Scientist: The target is an IS110-like transposase N-terminal domain from Hyphomicrobiales: MDYYAGIDVSLELSSVCVIDATGQIVREAKVASEPEALIAFLTELELPLTRIGLEAGPLSQWLYAGLAKAGYDVVLLETRHVKAALSAMIVKTDRRDARGIAHLLRMGWLRGDNQGEIQRQSG

The starting minibinder, 84 residues long, is: QNEFNYFKSDKEFLKFIEEAKEDQEFFRKLFRKLERHPSGRDFFKNIIERYYEMKKKGMIDPEVAKIFEAIVKKVEKEMEEEAQ

Structure prediction before any mutation:
Amino acid sequence: MDYYAGIDVSLELSSVCVIDATGQIVREAKVASEPEALIAFLTELELPLTRIGLEAGPLSQWLYAGLAKAGYDVVLLETRHVKAALSAMIVKTDRRDARGIAHLLRMGWLRGDNQGEIQRQSG
Amino acid sequence: QNEFNYFKSDKEFLKFIEEAKEDQEFFRKLFRKLERHPSGRDFFKNIIERYYEMKKKGMIDPEVAKIFEAIVKKVEKEMEEEAQ
């Protein structure tokens, strides 16, 4: 079963939401905004994470690097892209929080960029 | 040595640096947080190195440069005091 994690980054604490392929929330937590803390949290879940999404921001580059180095399939999402995608999809939550990011990954980026293929119409 | 590219383009980096002008307190807190962690220190060092490379090329607005350097200097001083 595929799992998706959305991370809403703040200076001190990041909100993490993990959902399954059906959109059910499996876990929510506040985790220290540090690569080691995020990795420990994700490892403890013992779930096959298909993709992790972070909204871009000053601190997010550091967290992204740590997660990518640990072997996670992680993507940085631009804030304007997140906002536009949520609005266009009329997702149950229209917030740019961890839940919204996780749903974007589940529904909008099913096996997209980091796996070498894009599910978009080519010209 | 530190070949990881935290910023994909000079434009992206300039955007990051210019935000320091808008919220200096946030960037001071951010840099202090980065300095506390080994991998955070690597990221902070990368930011500083890229900043000075781009400043050398005349790519940094002087007002932004003054603000950014003041923040970095303050953070470095604060961290030195805490290490004693």
């Amino acid at each position: 079963m595929d799992y998706y994690a959305g991370i809403d980054v703040s200076l001190e604490l990041s909100s993490v939401c993990v959902i399954d392929a059906t959109g059910q929330i499996v876990r929510e937590a506040k985790v220290a905004s540090e690569p080691e803390a995020l990795i420990a949290f994700l490892t403890e879940l013992e779930l096959p994470l298909t993709r992790i999404g972070l909204e871009a921001g000053p601190l997010s580059q550091w967290l992204y690097a740590g997660l990518a180095k640990a072997g996670y399939d992680v993507v940085l999402l631009e804030t304007r892209h997140v906002k536009a995608a949520l609005s266009a999809m009329i997702v149950k939550t229209d917030r740019r929080d961890a839940r919204g990011i996780a749903h974007l990954l589940r529904m909008g980026w099913l096996r997209g960029d980091n796996q070498g293929e894009i599910q978009r119409q080519s010209g | 040595q530190n070949e990881f590219n935290y910023f994909k383009s000079d434009k992206e980096f300039l955007k990051f640096i210019e935000e320091a002008k808008e919220d200096q307190e946030f960037f001071r807190k951010l840099f202090r947080k980065l300095e506390r962690h080994p991998s955070g220190r690597d990221f902070f060092k990368n930011i500083i190195e890229r900043y000075y490379e781009m400043k050398k090329k005349g790519m940094i607005d002087p007002e932004v440069a003054k603000i950014f350097e003041a923040i970095v200097k303050k953070v470095e001083k604060e961290m030195e005091e805490e290490a004693q």

Where do they meet?

Colleague: Around the target's helical P58-to-A65 region and its loop residues L11, S33 and E34. Every structure and binding effect we discuss is computed rather than measured. Changes always name binder residues, and the partners they touch are the target's.

Scientist: Take F4W, K29S, K33Y and F43W. F4 rests on Y64 and A65, K29 on L11, and F43 on Q61 and W62. K33 touches L11, S33 and L59, with hydrogen bonds to the L11 and S33 backbone. Where does this variant land against the start?

Colleague: Far below it in the predictions, with no reliable placement. Larger rings may crowd the site, while tyrosine lacks lysine's flexibility and charge.

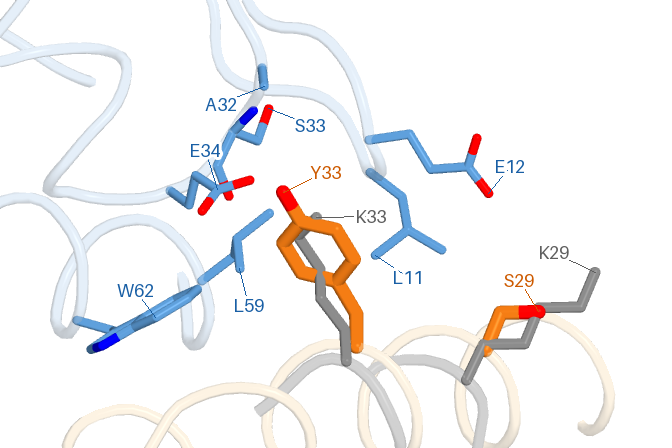
Binder changes K33Y and K29S near target L11, S33 and L59, with old side chains gray, new ones orange and target residues blue. These views use one predicted model apiece and draw its polar contacts as dashes; only those that persist from model to model count as bonds in the text.

Scientist: Characterise E12V with S39G. The binder's E12 grazes Q61, and S39, in helix 3, hydrogen-bonds to W62 through backbone and side chain.

Colleague: Impaired predicted binding. V12 has no lasting partner and G39 only brushes W62. Glycine removes the hydroxyl and may loosen the helix.

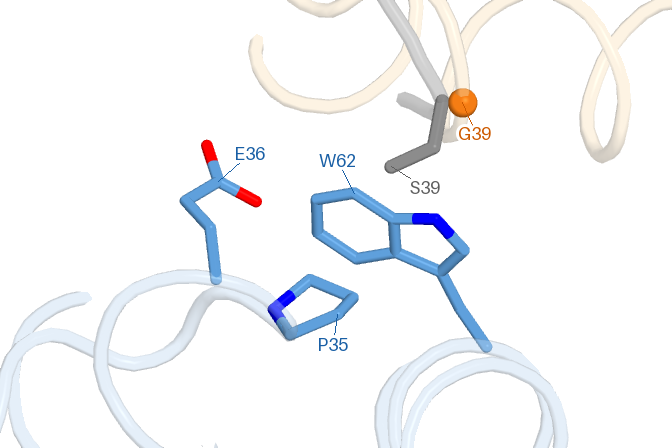
Binder change S39G near target P35, E36 and W62.

Scientist: Could Y6F with K33E boost binding? Y6 lies against Q61 and A65, and K33 bonds to the target's loops.

Colleague: No, predicted binding falls sharply, with no dependable pose. Glutamate near the target's acidic E12 and E34 may be repelled, though Y6 also loses its hydroxyl.

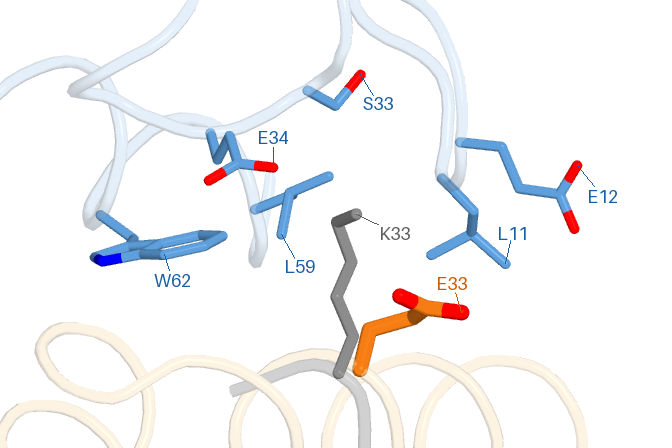
Binder change K33E near target E12, S33 and E34.

Scientist: Next come K15N, K33I, L34Y and G40V. K15 has no regular partner, K33 holds the loops, L34 leans on W62 and G40 skims it. Better, worse or tie?

Colleague: Much worse, as modelled. I33 touches L11 and L59 but cannot make lysine's hydrogen bonds. Y34 reaches L59 and bonds to the P58 backbone, and V40 meets W62. The binder moves and F43 leaves W62, so the added bulk may displace existing packing.

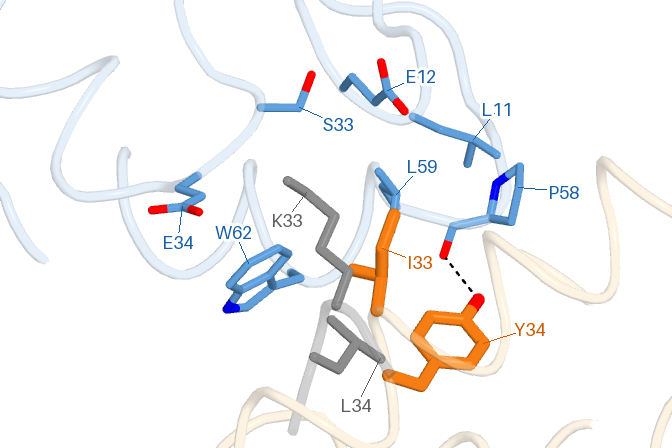
Binder changes K33I and L34Y near target L11, P58, L59 and W62.

Scientist: Where do Y6N, F7D, E19M and F43S land? Y6 and F43 flank Q61, F7 grazes it, and E19 grazes P58.

Colleague: Far below the running best, with no credible complex predicted. Trading aromatic rings for small polar groups probably strips the cover from the target's helix.

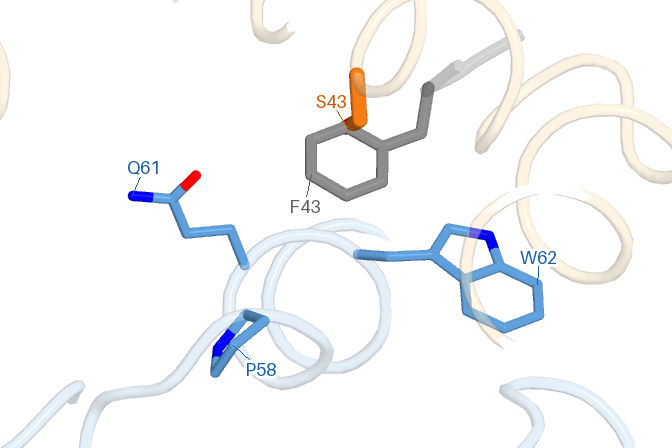
Binder change F43S near target P58, Q61 and W62.

Scientist: Characterise Y6Q, L30I, H37K and S39M. Y6 covers Q61 and A65, L30 covers P58 and L59, H37 touches E34 and W62, and S39 bonds to W62.

Colleague: Severely impaired in the prediction, with placement uncertain. Methionine cannot replace serine's hydroxyl, and losing the Y6 ring may add to the cost.

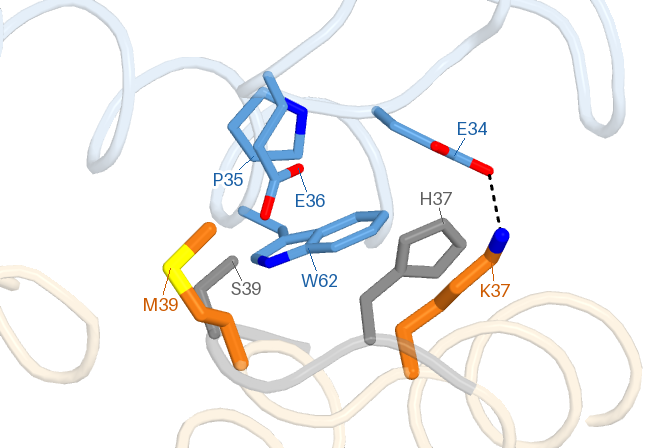
Binder changes H37K and S39M near target E34, E36 and W62.

Scientist: Could F7Q, F26M, K33T and H37I help? F7 skims Q61, F26 meets P58, K33 holds the loops, and H37 touches E34 and W62.

Colleague: No, binding is expected to drop steeply, and no convincing pose emerges. Threonine may be too short for lysine's role, but several rings disappear too.

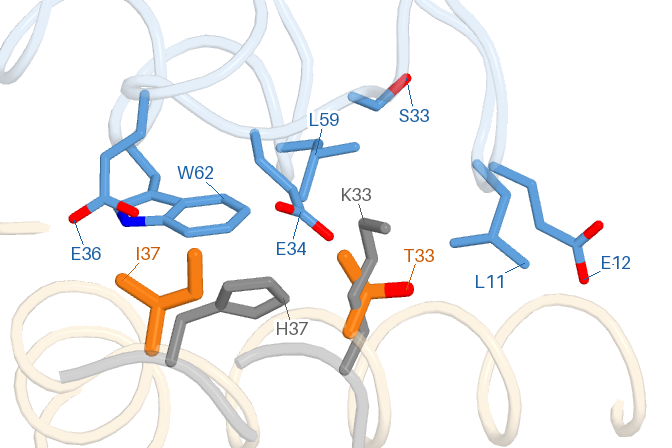
Binder changes K33T and H37I near target S33, E34 and W62.

Scientist: How would you tag F4Y with H37S? Both sit in loops, F4 against Y64 and A65, H37 against E34 and W62.

Colleague: Better, by prediction, and this becomes the running best. Y4 keeps A65, while S37 only brushes E36 and W62. The binder's K33 gains a salt bridge to E34 and contact with W62. Perhaps the smaller serine makes room for it, though neither change appears alone.

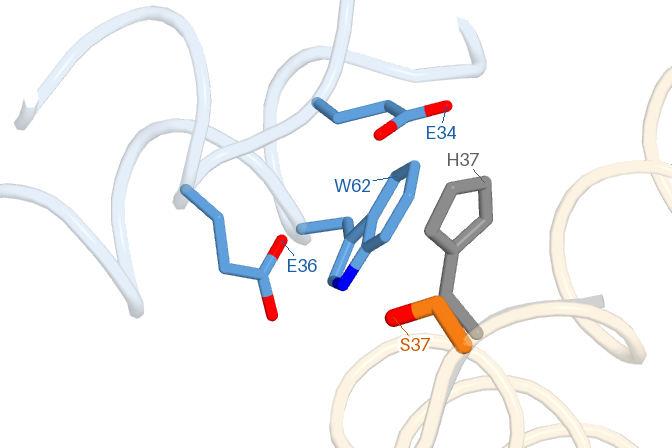
Binder change H37S near target E34, E36 and W62.

Scientist: From there, where do Y4R, K11R, F16L and F43L land? Y4 touches A65, K11 nothing consistently, F16 P58, and F43 Q61 and W62.

Colleague: Far lower, as computed. R4 and R11 find no stable partner, L16 keeps P58, and L43 keeps only W62. F26 also leaves P58, and K33 loses its S33 bond. Leucines may fill this surface less fully than rings.

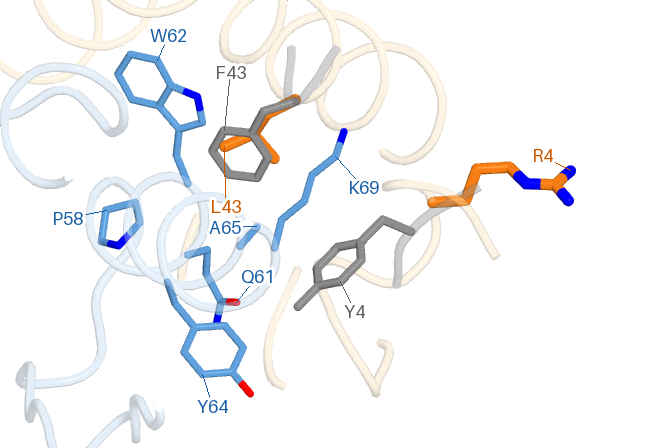
Binder changes F43L and Y4R near target Q61, W62 and A65.

Scientist: Characterise F27I with G40S. F27 sits against P58, and G40 just reaches W62.

Colleague: Heavily impaired predicted binding, without a trustworthy pose. Proline may prefer a flat ring to branched isoleucine, or position 40 may lack room for a side chain.

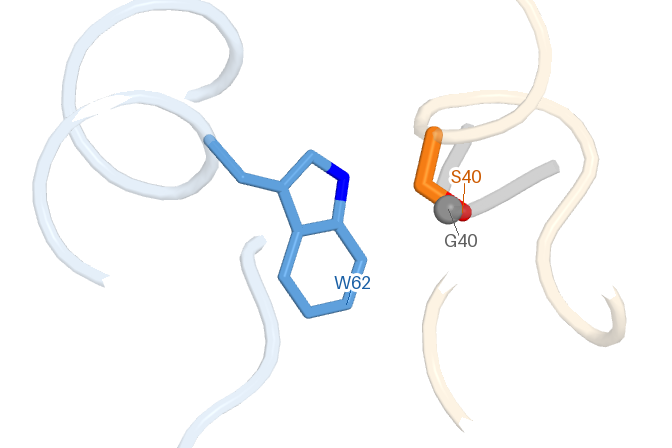
Binder change G40S near target W62.

Scientist: Could Y6Q with K8A strengthen binding? Y6 covers Q61 and A65, and K8 grazes Q119.

Colleague: No, it likely weakens greatly. Q6 only skims Q61 and A8 makes no lasting contact. The binder moves, separating F27 from P58 and breaking the K33 bond to S33. The Y6 ring may help set its orientation.

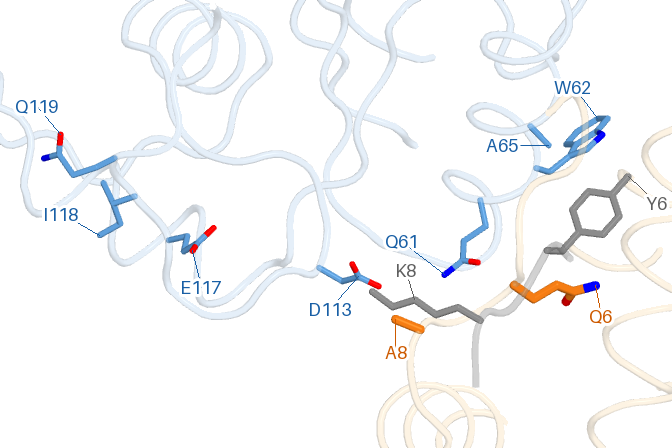
Binder changes Y6Q and K8A near target Q61, A65 and Q119.

Scientist: Tag Y4W, F26N, L34G and F43H. Y4 meets A65, F26 now meets L11 and P58, L34 meets W62, and F43 Q61 and W62.

Colleague: Far worse in the model, with no settled placement. The changes at 26, 34 and 43 all remove hydrophobic surface, so tryptophan cannot be singled out.

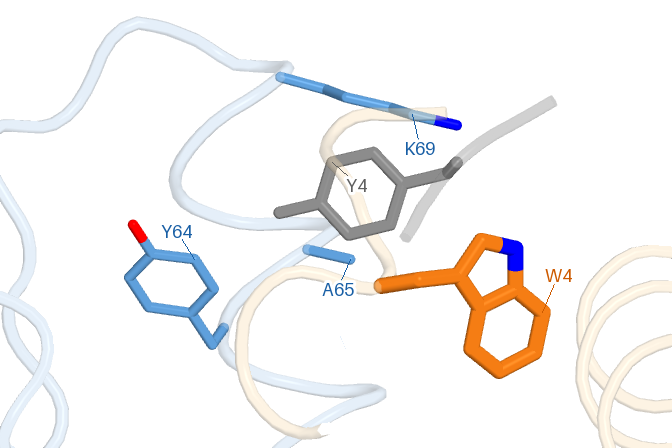
Binder change Y4W, laid onto the earlier design's pose, near target Y64, A65 and K69.

Scientist: Where do Y4N, F7W, E19D and K33P land? Y4 touches A65, F7 touches Q61, E19 skims P58, and K33 bonds to S33 and E34.

Colleague: Far below the running best, with no reliable pose predicted. Proline removes the charge and may kink helix 2, one of several possible causes.

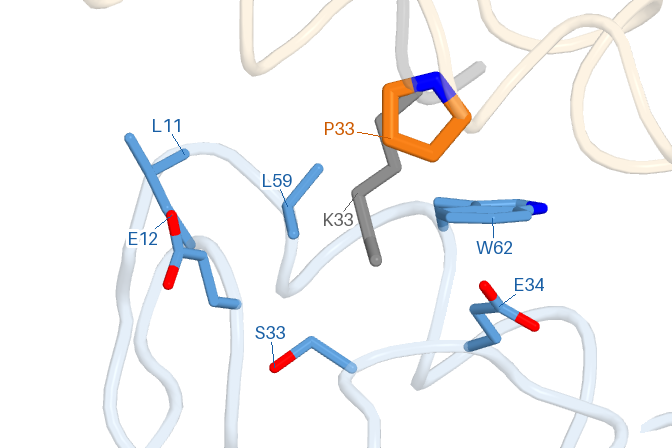
Binder change K33P near target S33, E34 and W62.

Scientist: Characterise K11Y alone. K11, in helix 1, has no regular partner.

Colleague: Essentially unchanged predicted binding, so lysine stays. Tyrosine finds no partner either, suggesting this position lies outside the working interface.

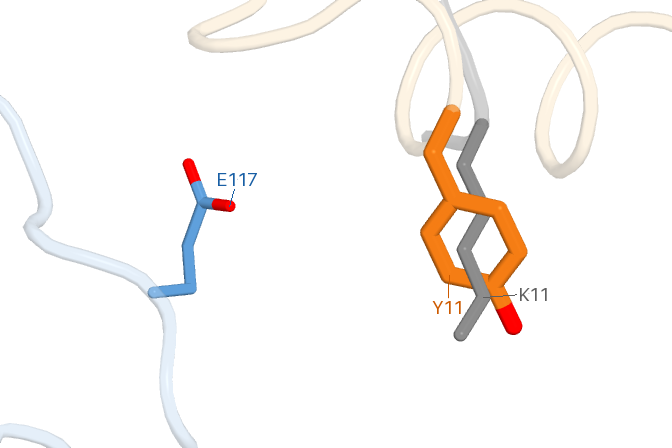
Binder change K11Y with target E117.

Scientist: Could Y6V, K8L, E12H and K33Y boost binding? Y6 covers Q61 and A65, K8 grazes Q119, the binder's E12 hydrogen-bonds to Q61, and K33 bonds to S33 and E34.

Colleague: No, a large loss is predicted. V6 touches Q61 and Y64, L8 skims Q61, and H12 loses its bond. Y33 makes broad contact and keeps the S33 bond, but cannot form the salt bridge. The binder repositions, taking F26 and L30 off L11 and F27 off P58, which may outweigh the new packing.

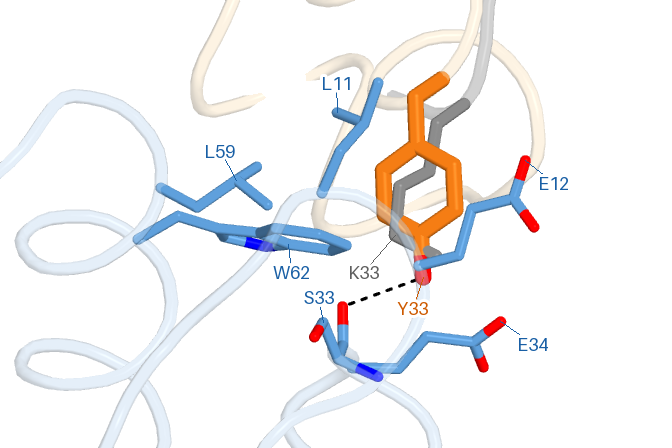
Binder change K33Y near target L11, E12, S33, E34 and W62.

Scientist: Tag L30M. L30, in helix 2, lies against L11, P58 and L59.

Colleague: Better, as modelled, and it is carried forward. M30 keeps P58 and L59 but leaves L11, while the binder's K15 gains a salt bridge to E78. Flexible methionine may let the binder settle differently, but the local contacts don't explain the gain.

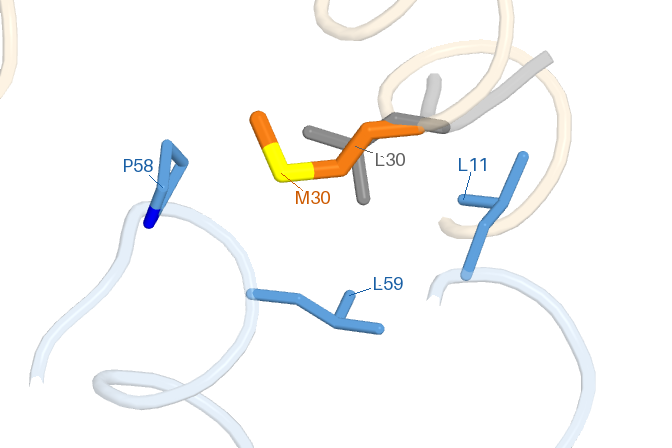
Binder change L30M near target L11, P58 and L59.

Scientist: Where do E3S, F16Y, F27Y and M30L land? E3 has no regular partner, F16 and F27 touch P58, and M30 touches P58 and L59.

Colleague: Above the running best in the predictions, so this variant takes over. Y16 keeps P58 and adds a hydrogen bond to its backbone. Y27 stays on P58, L30 regains L11, and S3 remains free. F26 gains L59 as K33 loses it. Since leucine alone ranks below methionine, the other changes probably supply the gain, plausibly through the Y16 hydroxyl.

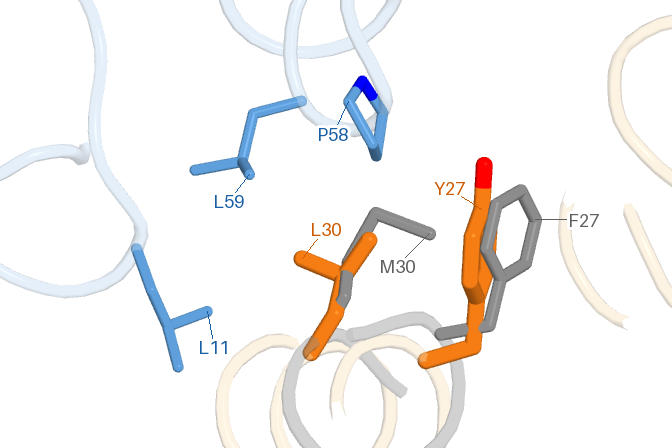
Binder changes M30L and F27Y near target L11, P58 and L59.

Scientist: Characterise K29L, S39H, G40T and F43Y. K29 touches L11, S39 now bonds to E36 and W62, G40 skims W62, and F43 meets Q61 and W62.

Colleague: Greatly impaired predicted binding, with no dependable placement. Positions 39, 40 and 43 all grow beside W62, probably crowding it.

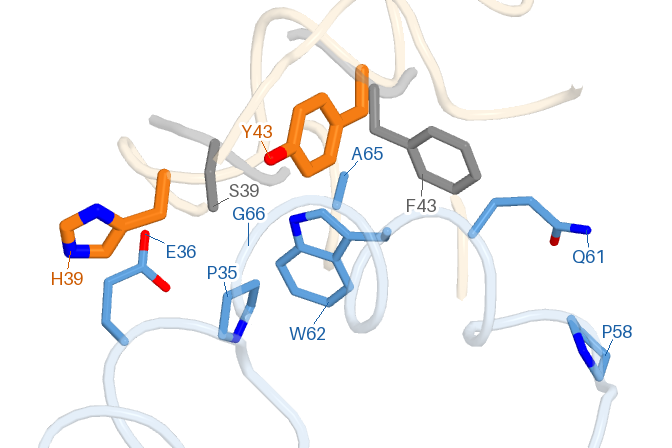
Binder changes F43Y and S39H, laid onto the earlier design's pose, near target E36, Q61 and W62.

Scientist: Could K33N with L34W boost binding? K33 bonds to S33 and now bridges to both target E12 and E34, while L34 rests on W62.

Colleague: No, predicted binding falls steeply. N33 only brushes L11, losing those bonds. W34 keeps W62 and the binder's E12 bonds to Q61, but Y4 leaves A65, Y6 leaves Q61, and S39 loses its backbone bond to W62. Lost charge and added bulk may both matter.

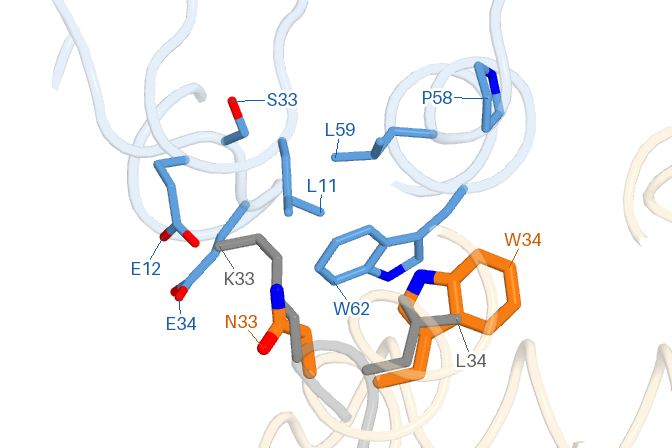
Binder changes K33N and L34W near target E12, S33, E34 and W62.

Scientist: Which design is best overall?

Colleague: The one carrying E3S, F4Y, F16Y, F27Y and H37S, predicted to bind far better than the start, with a confidently modelled interface: QNSYNYFKSDKEFLKYIEEAKEDQEFYRKLFRKLERSPSGRDFFKNIIERYYEMKKKGMIDPEVAKIFEAIVKKVEKEMEEEAQ

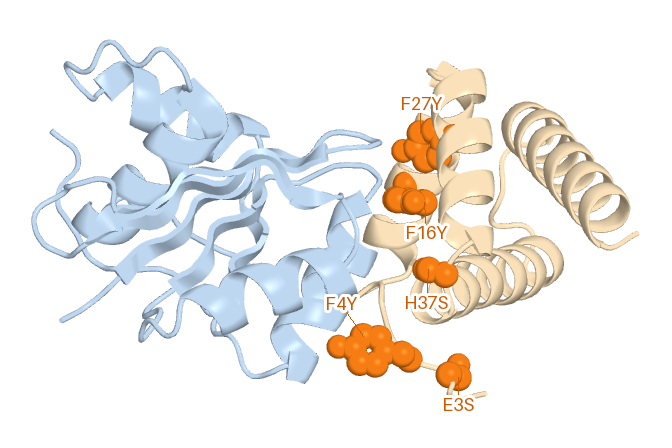
The final complex, target pale blue and binder pale orange, with side chains that differ from the start as orange spheres.

Scientist: What does this target want from a binder?

Colleague: The predictions favor aromatic rings at binder positions 16, 26 and 27 around the target's P58, with tyrosine at 16 bonding to its backbone, and methionine or leucine at 30. They favor Y4, Y6, F7 and F43 along the target's Q61-to-K69 stretch, and L34 with small S37, S39 and G40 around W62. Beside the target's L11, they keep K29 and a long, positive K33 that reaches the S33 backbone and acidic E12 and E34.

They disfavor replacing K33, stripping those rings or crowding W62. Most of that evidence comes from combined changes, so it supports the overall pattern more firmly than any single substitution.